Side-chain replacements in an antibody Fv against a Eubacteriales DUF7768 domain-containing protein

Target, the DUF7768 domain-containing protein: MLKKGMYYICSPLSASTKEEIQKNMLQARHYMESISQSFSCRAIAPHAYLPELLDDQSQRERSLGLAIGQVLLSWCDGLIVCGDVISSGMKKEIEAAEKKQIPIYFYRENRRGFYISTYRKQERKNEMQI

Starting Fv: VH: QVQLVESGGGLVKPGGSLRLSCAASGFTFSTYDMTWIRQAPGQGLEWVSYISSDGDETYYADSVKGRFTISRDNAKNSLFLQMNSLRVEDTAVYYCARYRALGRFDVWGQGTTVTVSS VL: DIQMTQSPSSLSASVGDRVTITCRASQSELTIINWYQQKPGKAPKLLIYAIDSLASGVPSRFSGSGSGTDFTLTISSLQPEDFATYYCQQFNESSPITFGQGTRLEIK

Modelled complex:
Amino acid sequence: MLKKGMYYICSPLSASTKEEIQKNMLQARHYMESISQSFSCRAIAPHAYLPELLDDQSQRERSLGLAIGQVLLSWCDGLIVCGDVISSGMKKEIEAAEKKQIPIYFYRENRRGFYISTYRKQERKNEMQI
Amino acid sequence: QVQLVESGGGLVKPGGSLRLSCAASGFTFSTYDMTWIRQAPGQGLEWVSYISSDGDETYYADSVKGRFTISRDNAKNSLFLQMNSLRVEDTAVYYCARYRALGRFDVWGQGTTVTVSS
Amino acid sequence: DIQMTQSPSSLSASVGDRVTITCRASQSELTIINWYQQKPGKAPKLLIYAIDSLASGVPSRFSGSGSGTDFTLTISSLQPEDFATYYCQQFNESSPITFGQGTRLEIK
């Protein structure tokens, strides 16, 4: 169960097509809303919005987006890994969280809803939501 | 230099007990999760146990659950494995290892040998 | 539990050869693969983590790739110091950590 606080959503963004990027942004908003509604916490997903503000084709603006993400992460009480894959950008965010000693969690969905777990578990039985 | 040094291995009869120690130096031990991993003679690697940085979460492989206890003393930069009810199949070199994000073990000790035989 | 099967079990190669070692996971869900090198009498050393990320201090001739259930460690030009046993290791947040059985790489 997540403690009260602010949580950084770590999920895929970059893709080869604009359509896939937009899909990833919408999925990130879903994770943010799902987690925020189900816990006494605030989930933030800067990558769900920054591509509308910053040009990913600009080196300078890409660097700025990454820097914004790093600052926001440093204010969070946890990082929540979401989605089916772990991209290169996500690896960097996960490693940054570890360096900052920010706890890392996993978000999973199933037929009954979703649950949050730690990535440190080596064995999981009877996972509990909330 | 980042270093892990195991000790406490030896020869013990089946049913006996042994306590392994791992001394950490060169890094802030209290901020890292830690593990024990073992290797039977001529065999591959087997994960044994894990403990979170604050000691509040512990996990065990099914083969050792109920018999082994992992613990840590962050004030002394030390990791421990209490092994009870030892069996011949527990014979192995035991490594302590530093756990990192994405499930990786980036620092290992030299290992300590445990031999369980009649 | 997720079982990891490495192939080949052993392999002979010459200095300068390109070497490929394969690791197959019994399940495909969110599996992270890390690779280790172990020389006789020594502890394992982390080479590759998270499928394709190079660990600190590891030469660039080592690379990792793969997806789903199939993962590969590649040594682009084998050096004398690369003769060792190689292990893959899976991480999945819902399953205990497991290692492959190892691949012994020998001098031809």
């Amino acid at each position: 169960m997540l403690k009260k606080g602010m949580y950084y959503i770590c999920s895929p963004l970059s893709a080869s097509t604009k359509e896939e990027i937009q899909k990833n942004m919408l999925q990130a908003r879903h994770y943010m809303e799902s987690i925020s509604q189900s816990f006494s916490c605030r989930a933030i997903a800067p990558h769900a919005y920054l591509p509308e503000l910053l040009d990913d084709q600009s080196q300078r603006e890409r660097s700025l987006g990454l820097a914004i993400g790093q600052v926001l992460l440093s204010w969070c009480d946890g990082l929540i890994v979401c989605g089916d894959v772990i991209s290169s950008g996500m690896k960097k965010e996960i490693e940054a969280a570890e360096k900052k000693q920010i706890p890392i969690y996993f978000y999973r969905e199933n037929r009954r809803g979703f649950y949050i777990s730690t990535y440190r578990k080596q064995e999981r039985k009877n996972e509990m939501q909330i | 230099q980042v270093q892990l040094v195991e000790s406490g291995g030896g020869l013990v009869k089946p049913g006996g007990s042994l306590r392994l120690s791992c001394a950490a130096s060169g890094f802030t031990f209290s901020t890292y999760d830690m593990t024990w991993i073992r290797q039977a003679p001529g065999q591959g690697l087997e994960w044994v146990s894990y403990i979170s940085s604050d000691g509040d979460e512990t996990y065990y492989a099914d083969s050792v659950k109920g018999r082994f206890t992992i613990s840590r003393d962050n004030a002394k930069n030390s990791l421990f494995l209490q092994m009870n009810s030892l069996r011949v199949e527990d014979t192995a070199v035991y490594y302590c290892a530093r756990y990192r994000a994405l499930g990786r073990f980036d620092v290992w000790g030299q290992g300590t040998t445990v031999t369980v035989s009649s | 539990d997720i079982q990891m099967t490495q192939s080949p079990s052993s392999l002979s190669a010459s200095v300068g050869d390109r070497v490929t070692i394969t690791c197959r996971a019994s399940q495909s869900e969110l599996t992270i693969i890390n690779w280790y090198q172990q020389k006789p009498g020594k502890a394992p050393k982390l080479l590759i983590y998270a499928i394709d990320s190079l660990a600190s201090g590891v030469p660039s001739r080592f690379s990792g790739s793969g997806s789903g259930t199939d993962f590969t460690l590649t040594i682009s030009s084998l050096q004398p110091e690369d003769f060792a046993t190689y292990y893959c290791q899976q991480f999945n947040e819902s399953s205990p950590i497991t290692f492959g059985q190892g691949t012994r790489l020998e001098i031809k």

Fv residues carry the prefix H: (heavy) or L: (light), target residues carry none, and numbering is sequential along each chain. The site spans a helical face (Lys91, Ile94, Glu95, Glu98), strand residues including Phe106 and Arg108, and loops bearing Ile86, Gln101, Tyr119 and Arg120. Nothing was measured; all structures and outcomes are computed predictions. Each step modifies the current lead, initially the starting Fv, and replacements are kept only where stated.

Step 1. H:R100E/H:L102F/L:S53D underperforms the current lead in silico by a wide margin. In the lead, H:Arg100 forms a salt bridge with Glu98, H:Leu102 rests against Ile94 and L:Ser53 hydrogen-bonds to Lys91. The variant cannot be placed reliably. Repulsion between the new carboxylates and the helix glutamates is plausible, but is not separated from the added bulk at H:102.

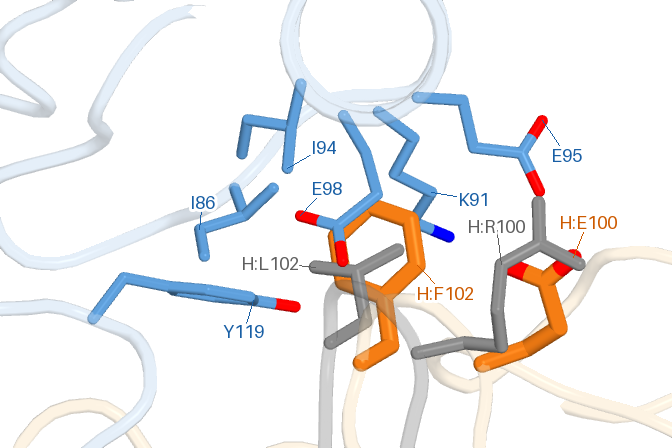
H:L102F and H:R100E near Ile94, Glu95 and Glu98, with old side chains gray, new ones orange and target residues blue. In every panel, a dashed line is a polar contact in that particular model; some don't hold up in repeat predictions, and the text doesn't count them.

Step 2. L:Y49A/L:I97L strongly underperforms, and its binding mode is uncertain. Framework L:Tyr49 lies against Glu95 and hydrogen-bonds to it, whereas L:Ile97 only grazes Gln122. Losing the tyrosine ring and hydroxyl seems the likelier cost.

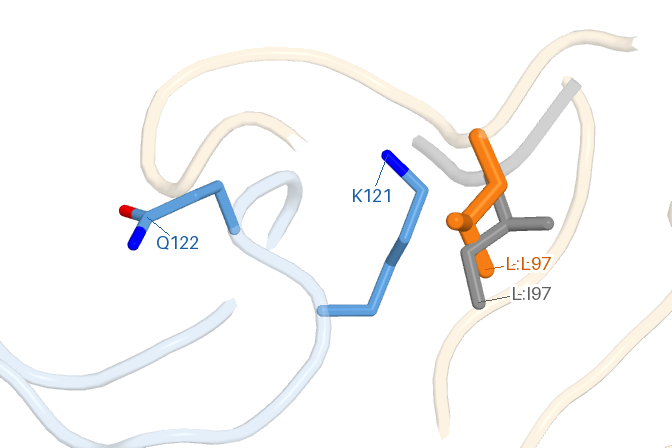
L:I97L beside Lys121 and Gln122.

Step 3. With L:S53M/L:N92L, the Fv underperforms markedly and finds no dependable orientation. Methionine lacks the hydroxyl that links L:Ser53 to Lys91, while L:Asn92 has only marginal contact with Lys121. Hydrophobic groups may be poor neighbours for these lysine amines.

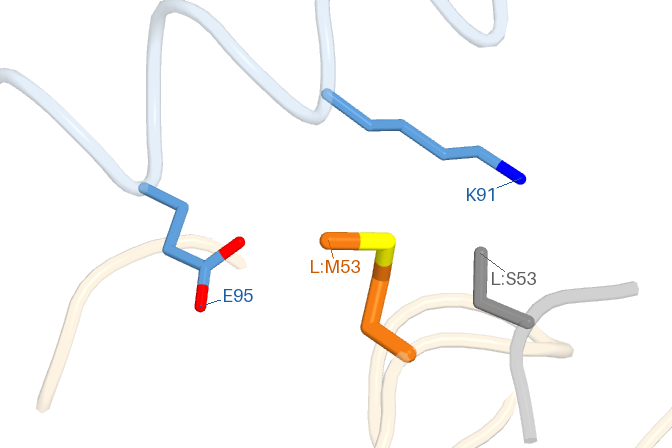
L:S53M near Lys91 and Glu95.

Step 4. H:Y99T/L:E93D/L:S95D roughly matches the current lead in silico. Threonine gives up the packing of H:Tyr99 against Tyr119 and Arg120. L:Asp93 preserves the glutamate's Phe106 contact and Arg108 salt bridge and adds a hydrogen bond to Ser117, while L:Asp95 pairs with Arg124. Gains and losses may cancel.

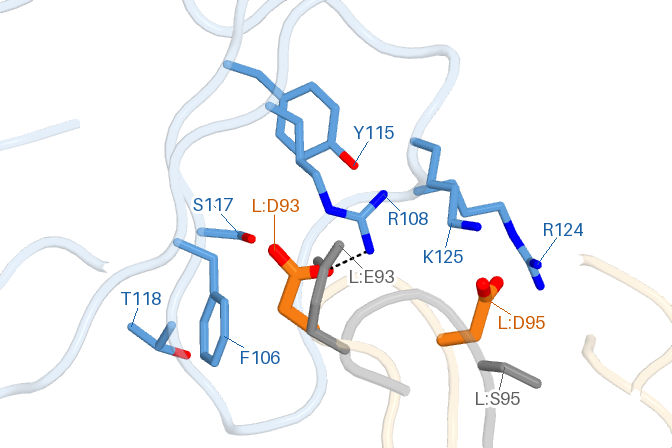
L:E93D and L:S95D with Phe106, Arg108, Ser117 and Arg124.

Step 5. H:D33G/H:Y50V/H:L102T underperforms severely. H:Asp33 has no consistent partner in this lead, but H:Tyr50 lies against Arg120 and H:Leu102 against Ile94. Shorter, branched side chains may fail to reach these surfaces, although the variant's geometry is too uncertain to tell.

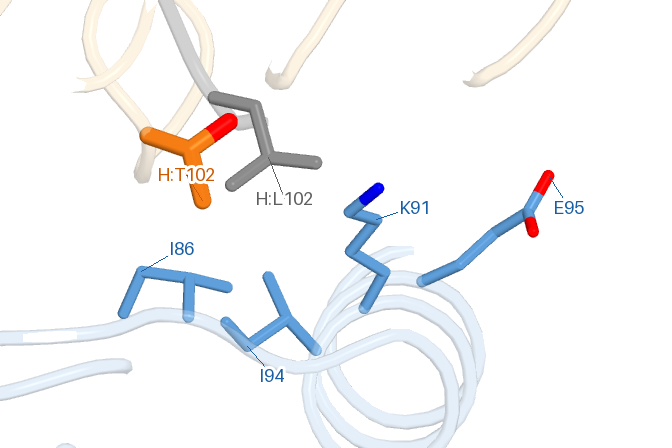
H:L102T among Ile86, Lys91, Ile94 and Glu95.

Step 6. The pair H:R104E/L:F91Y greatly underperforms and yields no trustworthy complex. H:Arg104 sits at the edge of Glu95 and Glu98, where a glutamate could be repelled. L:Phe91 meets Phe106 and Tyr119, an aromatic environment that may not accommodate an added hydroxyl. Either replacement could be responsible.

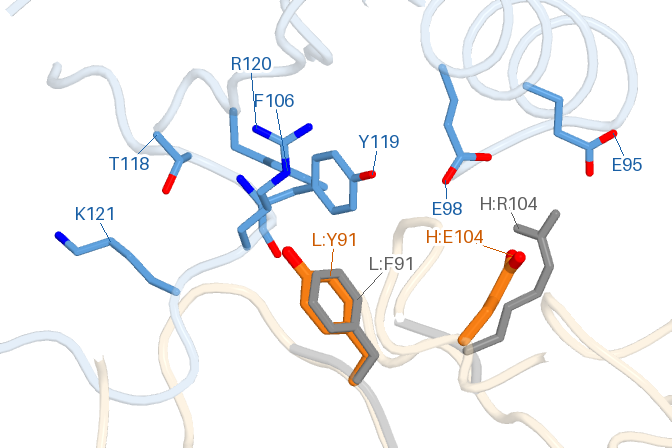
L:F91Y and H:R104E, overlaid on the earlier design's pose, with Glu95, Glu98, Phe106 and Tyr119.

Step 7. H:R100W/L:A50Y underperforms heavily in silico, with no settled placement. Tryptophan cannot reproduce the salt bridge from H:Arg100 to Glu98. L:Ala50 lies against Lys91 and hydrogen-bonds to it through the backbone, a close approach that tyrosine might obstruct.

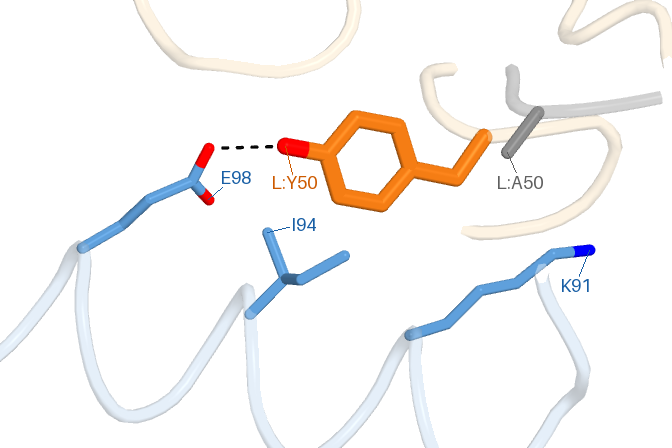
L:A50Y near Lys91, Ile94 and Glu98.

Step 8. H:Y99A/L:L30K underperforms the current lead. Alanine removes the ring that contacts Tyr119 and Arg120, and lysine puts a charge where L:Leu30 meets Asp84 and Val85. Lost nonpolar packing is a reasonable inference, but the new contacts cannot be assigned.

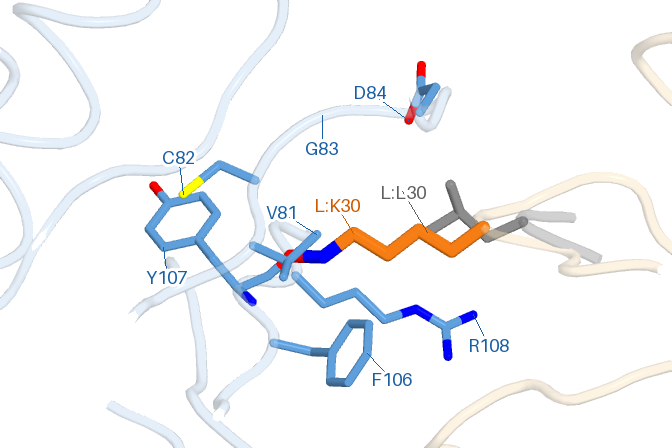
L:L30K with Val81, Asp84, Phe106 and Arg108.

Step 9. H:T31S performs on a par with the current lead. Threonine packs against Gln101, whereas serine hydrogen-bonds to it. The methyl group appears dispensable, but removing it brings no clear benefit, and threonine stays.

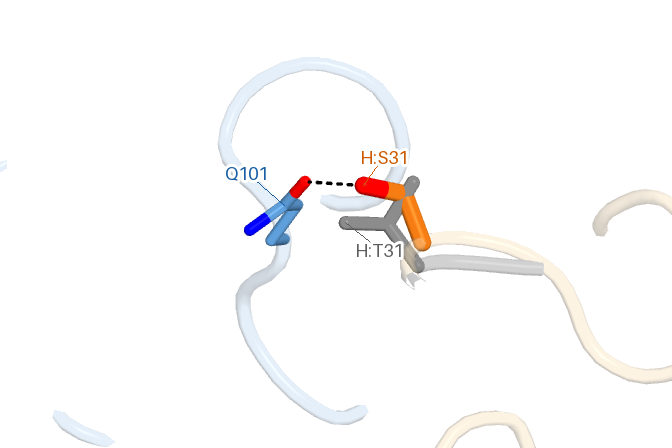
H:T31S beside Gln101.

Step 10. H:Y99F outperforms the current lead in silico and is carried forward. The ring keeps its contact with Tyr119 but leaves Arg120, and H:Leu102 gains packing against Glu95. Since only a hydroxyl is removed, a purely nonpolar ring apparently suits this position, perhaps letting CDR-H3 settle against the helix.

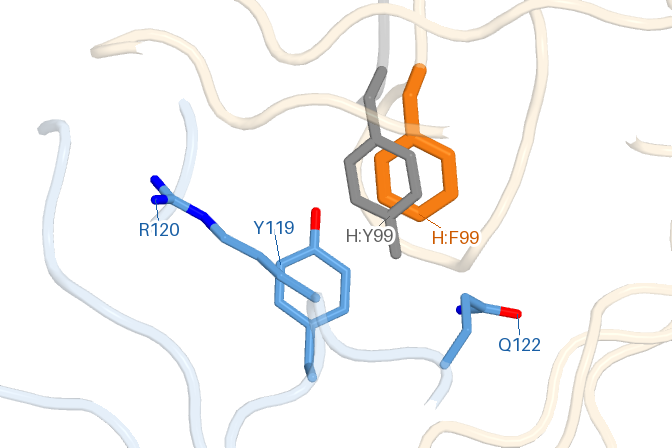
H:Y99F with Tyr119, Arg120 and Gln122.

Step 11. With H:T31V/L:L30I/L:S53D, the design underperforms. H:Val31 still touches Gln101, but L:Ile30 loses the contacts that leucine makes in this lead with Val85, Ile86 and Phe106. L:Asp53 turns the Lys91 hydrogen bond into a salt bridge, yet lies close to Glu95. Lost packing and like-charge repulsion may outweigh the new ion pair.

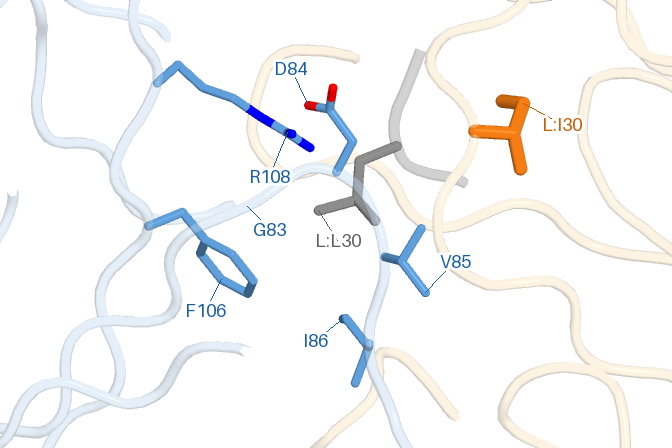
L:L30I near Val85, Ile86 and Phe106.

Step 12. H:Y59K/H:L102T/L:P96Q underperforms by a large margin, and its position on the target is unresolved. In the lead, H:Tyr59 contacts Lys121 and Gln122, L:Pro96 has no stable partner, and H:Leu102 nestles among Ile86, Lys91, Ile94 and Glu95. Threonine probably fills that space poorly, although, as in step 5, its effect is not isolated.

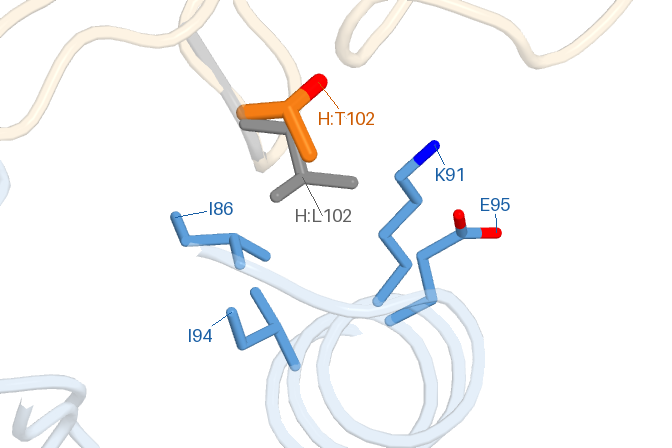
H:L102T, overlaid on the earlier design's pose, with Ile86, Lys91, Ile94 and Glu95.

Step 13. L:N92D/L:E93P outperforms in silico and becomes the current lead. The Arg108 salt bridge passes from L:93 to the previously unengaged L:92. Proline retains the Phe106 contact, though not the one with Tyr119, and may stiffen CDR-L3. The pair gains despite losing a salt bridge between H:Asp33 and Arg120 present in the preceding lead.

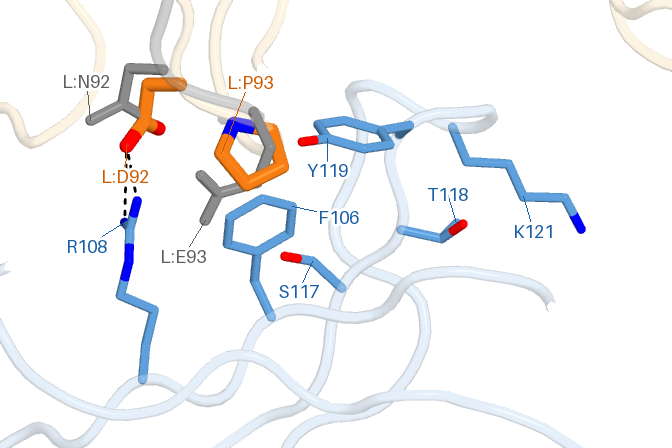
L:E93P and L:N92D with Phe106, Arg108 and Tyr119.

Step 14. H:R100K/H:L102F/L:T31E substantially underperforms. Lysine touches Glu98 without arginine's salt bridge, H:Phe102 lacks leucine's Glu95 contact, and L:Glu31 only brushes Asp84, whereas threonine packs against Asp84 and Ile86. New salt bridges from H:Arg104 to Glu98 and L:Glu29 to Arg108 do not appear to compensate.

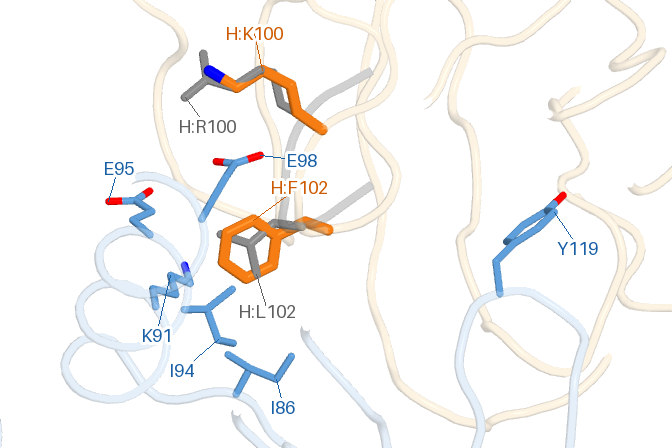
H:L102F and H:R100K near Lys91, Ile94, Glu95 and Glu98.

Step 15. L:E29I/L:S53N/L:P93D underperforms sharply in silico. L:Ile29 skims Asp84, L:Asn53 keeps the Lys91 hydrogen bond, and L:Asp93 holds Phe106 while adding bonds to Arg108 and Ser117. H:Leu102 loses Ile86, but the contacts hardly explain so large a drop. Because L:Asp93 is tolerated in step 4, any cost at that position may reflect the lost proline or the adjacent L:Asp92.

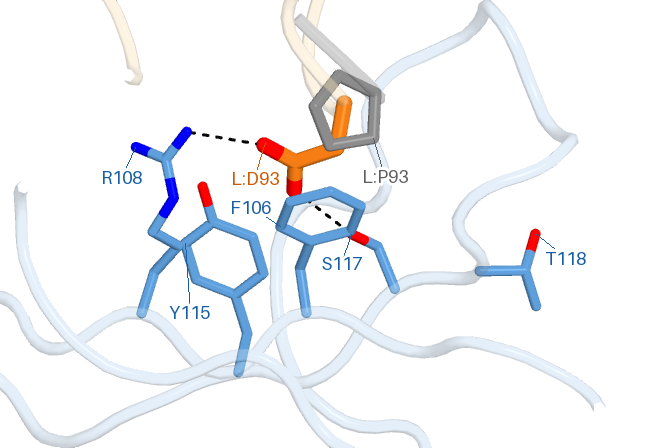
L:P93D with Phe106, Arg108 and Ser117.

Step 16. L:L30M/L:S94G/L:I97F outperforms the current lead and is adopted. The replaced residues have little or no target contact in that lead. The Fv now shifts, with L:Met30 reaching Val81 and Phe106, L:Gly94 forming main-chain hydrogen bonds with the backbone of Thr118 and Tyr119, and L:Phe97 lying against Arg120. That arginine also gains H:Trp47 packing and a hydrogen bond to the L:Ser95 backbone. Glycine's flexibility may permit the close approach, but no replacement can be credited alone.

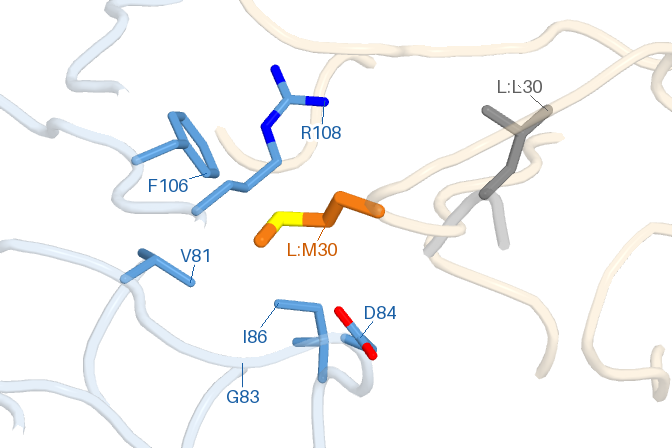
L:L30M, with the old binder overlaid on the new pose, near Val81, Ile86 and Phe106.

Step 17. H:L102F greatly underperforms in silico. Phenylalanine contacts Lys91, Ile94 and Glu95, as leucine does. Elsewhere, however, H:Arg104 loses its Glu95 salt bridge, L:Met30 leaves Val81 and L:Gly94 loses its bond to Thr118. The larger ring probably displaces the Fv, which would also fit steps 1 and 14.

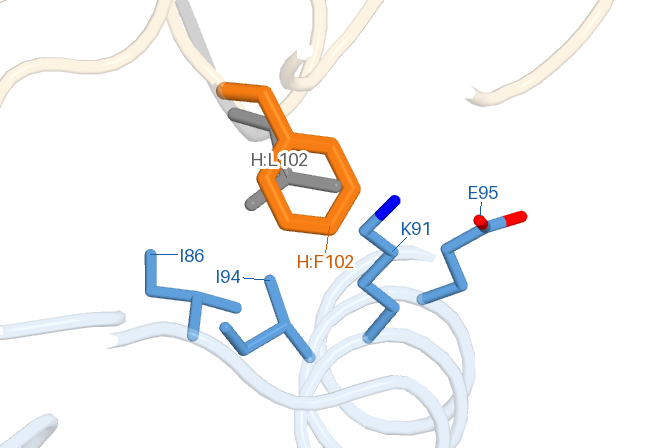
H:L102F among Ile86, Lys91, Ile94 and Glu95.

The best design is the lead from step 16, carrying H:Y99F/L:L30M/L:N92D/L:E93P/L:S94G/L:I97F. It far outperforms the starting Fv in silico, and its interface is predicted with confidence.

Final Fv: VH: QVQLVESGGGLVKPGGSLRLSCAASGFTFSTYDMTWIRQAPGQGLEWVSYISSDGDETYYADSVKGRFTISRDNAKNSLFLQMNSLRVEDTAVYYCARFRALGRFDVWGQGTTVTVSS VL: DIQMTQSPSSLSASVGDRVTITCRASQSEMTIINWYQQKPGKAPKLLIYAIDSLASGVPSRFSGSGSGTDFTLTISSLQPEDFATYYCQQFDPGSPFTFGQGTRLEIK

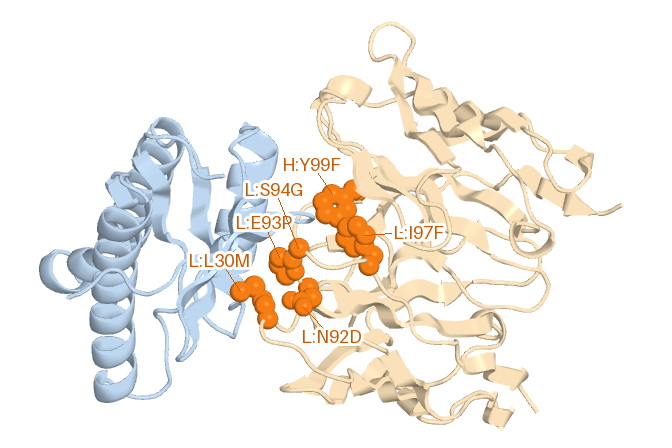
The final complex, with the target pale blue, the Fv pale orange and side chains that differ from the start as orange spheres.

On the target helix, the predictions favor a leucine surrounded by complementary polar groups. H:Leu102 sits against Lys91, Ile94 and Glu95, H:Arg100 pairs with Glu98, and H:Arg104 and L:Tyr49 engage Glu95. Lys91 is met by the small L:Ala50, acidic L:Asp52 and neutral L:Ser53.

Across the strands and loops, they favor phenylalanines at H:99 and L:91 against Tyr119, methionine at L:30 against Val81 and Phe106, and aromatics around Arg120 (H:Trp47, H:Tyr50, H:Tyr59, L:Phe97). In CDR-L3, L:Asp92 supplies the charge for Arg108, L:Pro93 covers Phe106 and L:Gly94 pairs with the target backbone.

The predictions argue most directly against phenylalanine at H:102. On the weaker evidence of combined replacements, they also disfavor threonine there, new acids near Glu95 and Glu98, bulk beside Lys91, and loss of H:Arg100 or L:Tyr49. An added salt bridge is no assurance of better predicted binding when packing is lost elsewhere.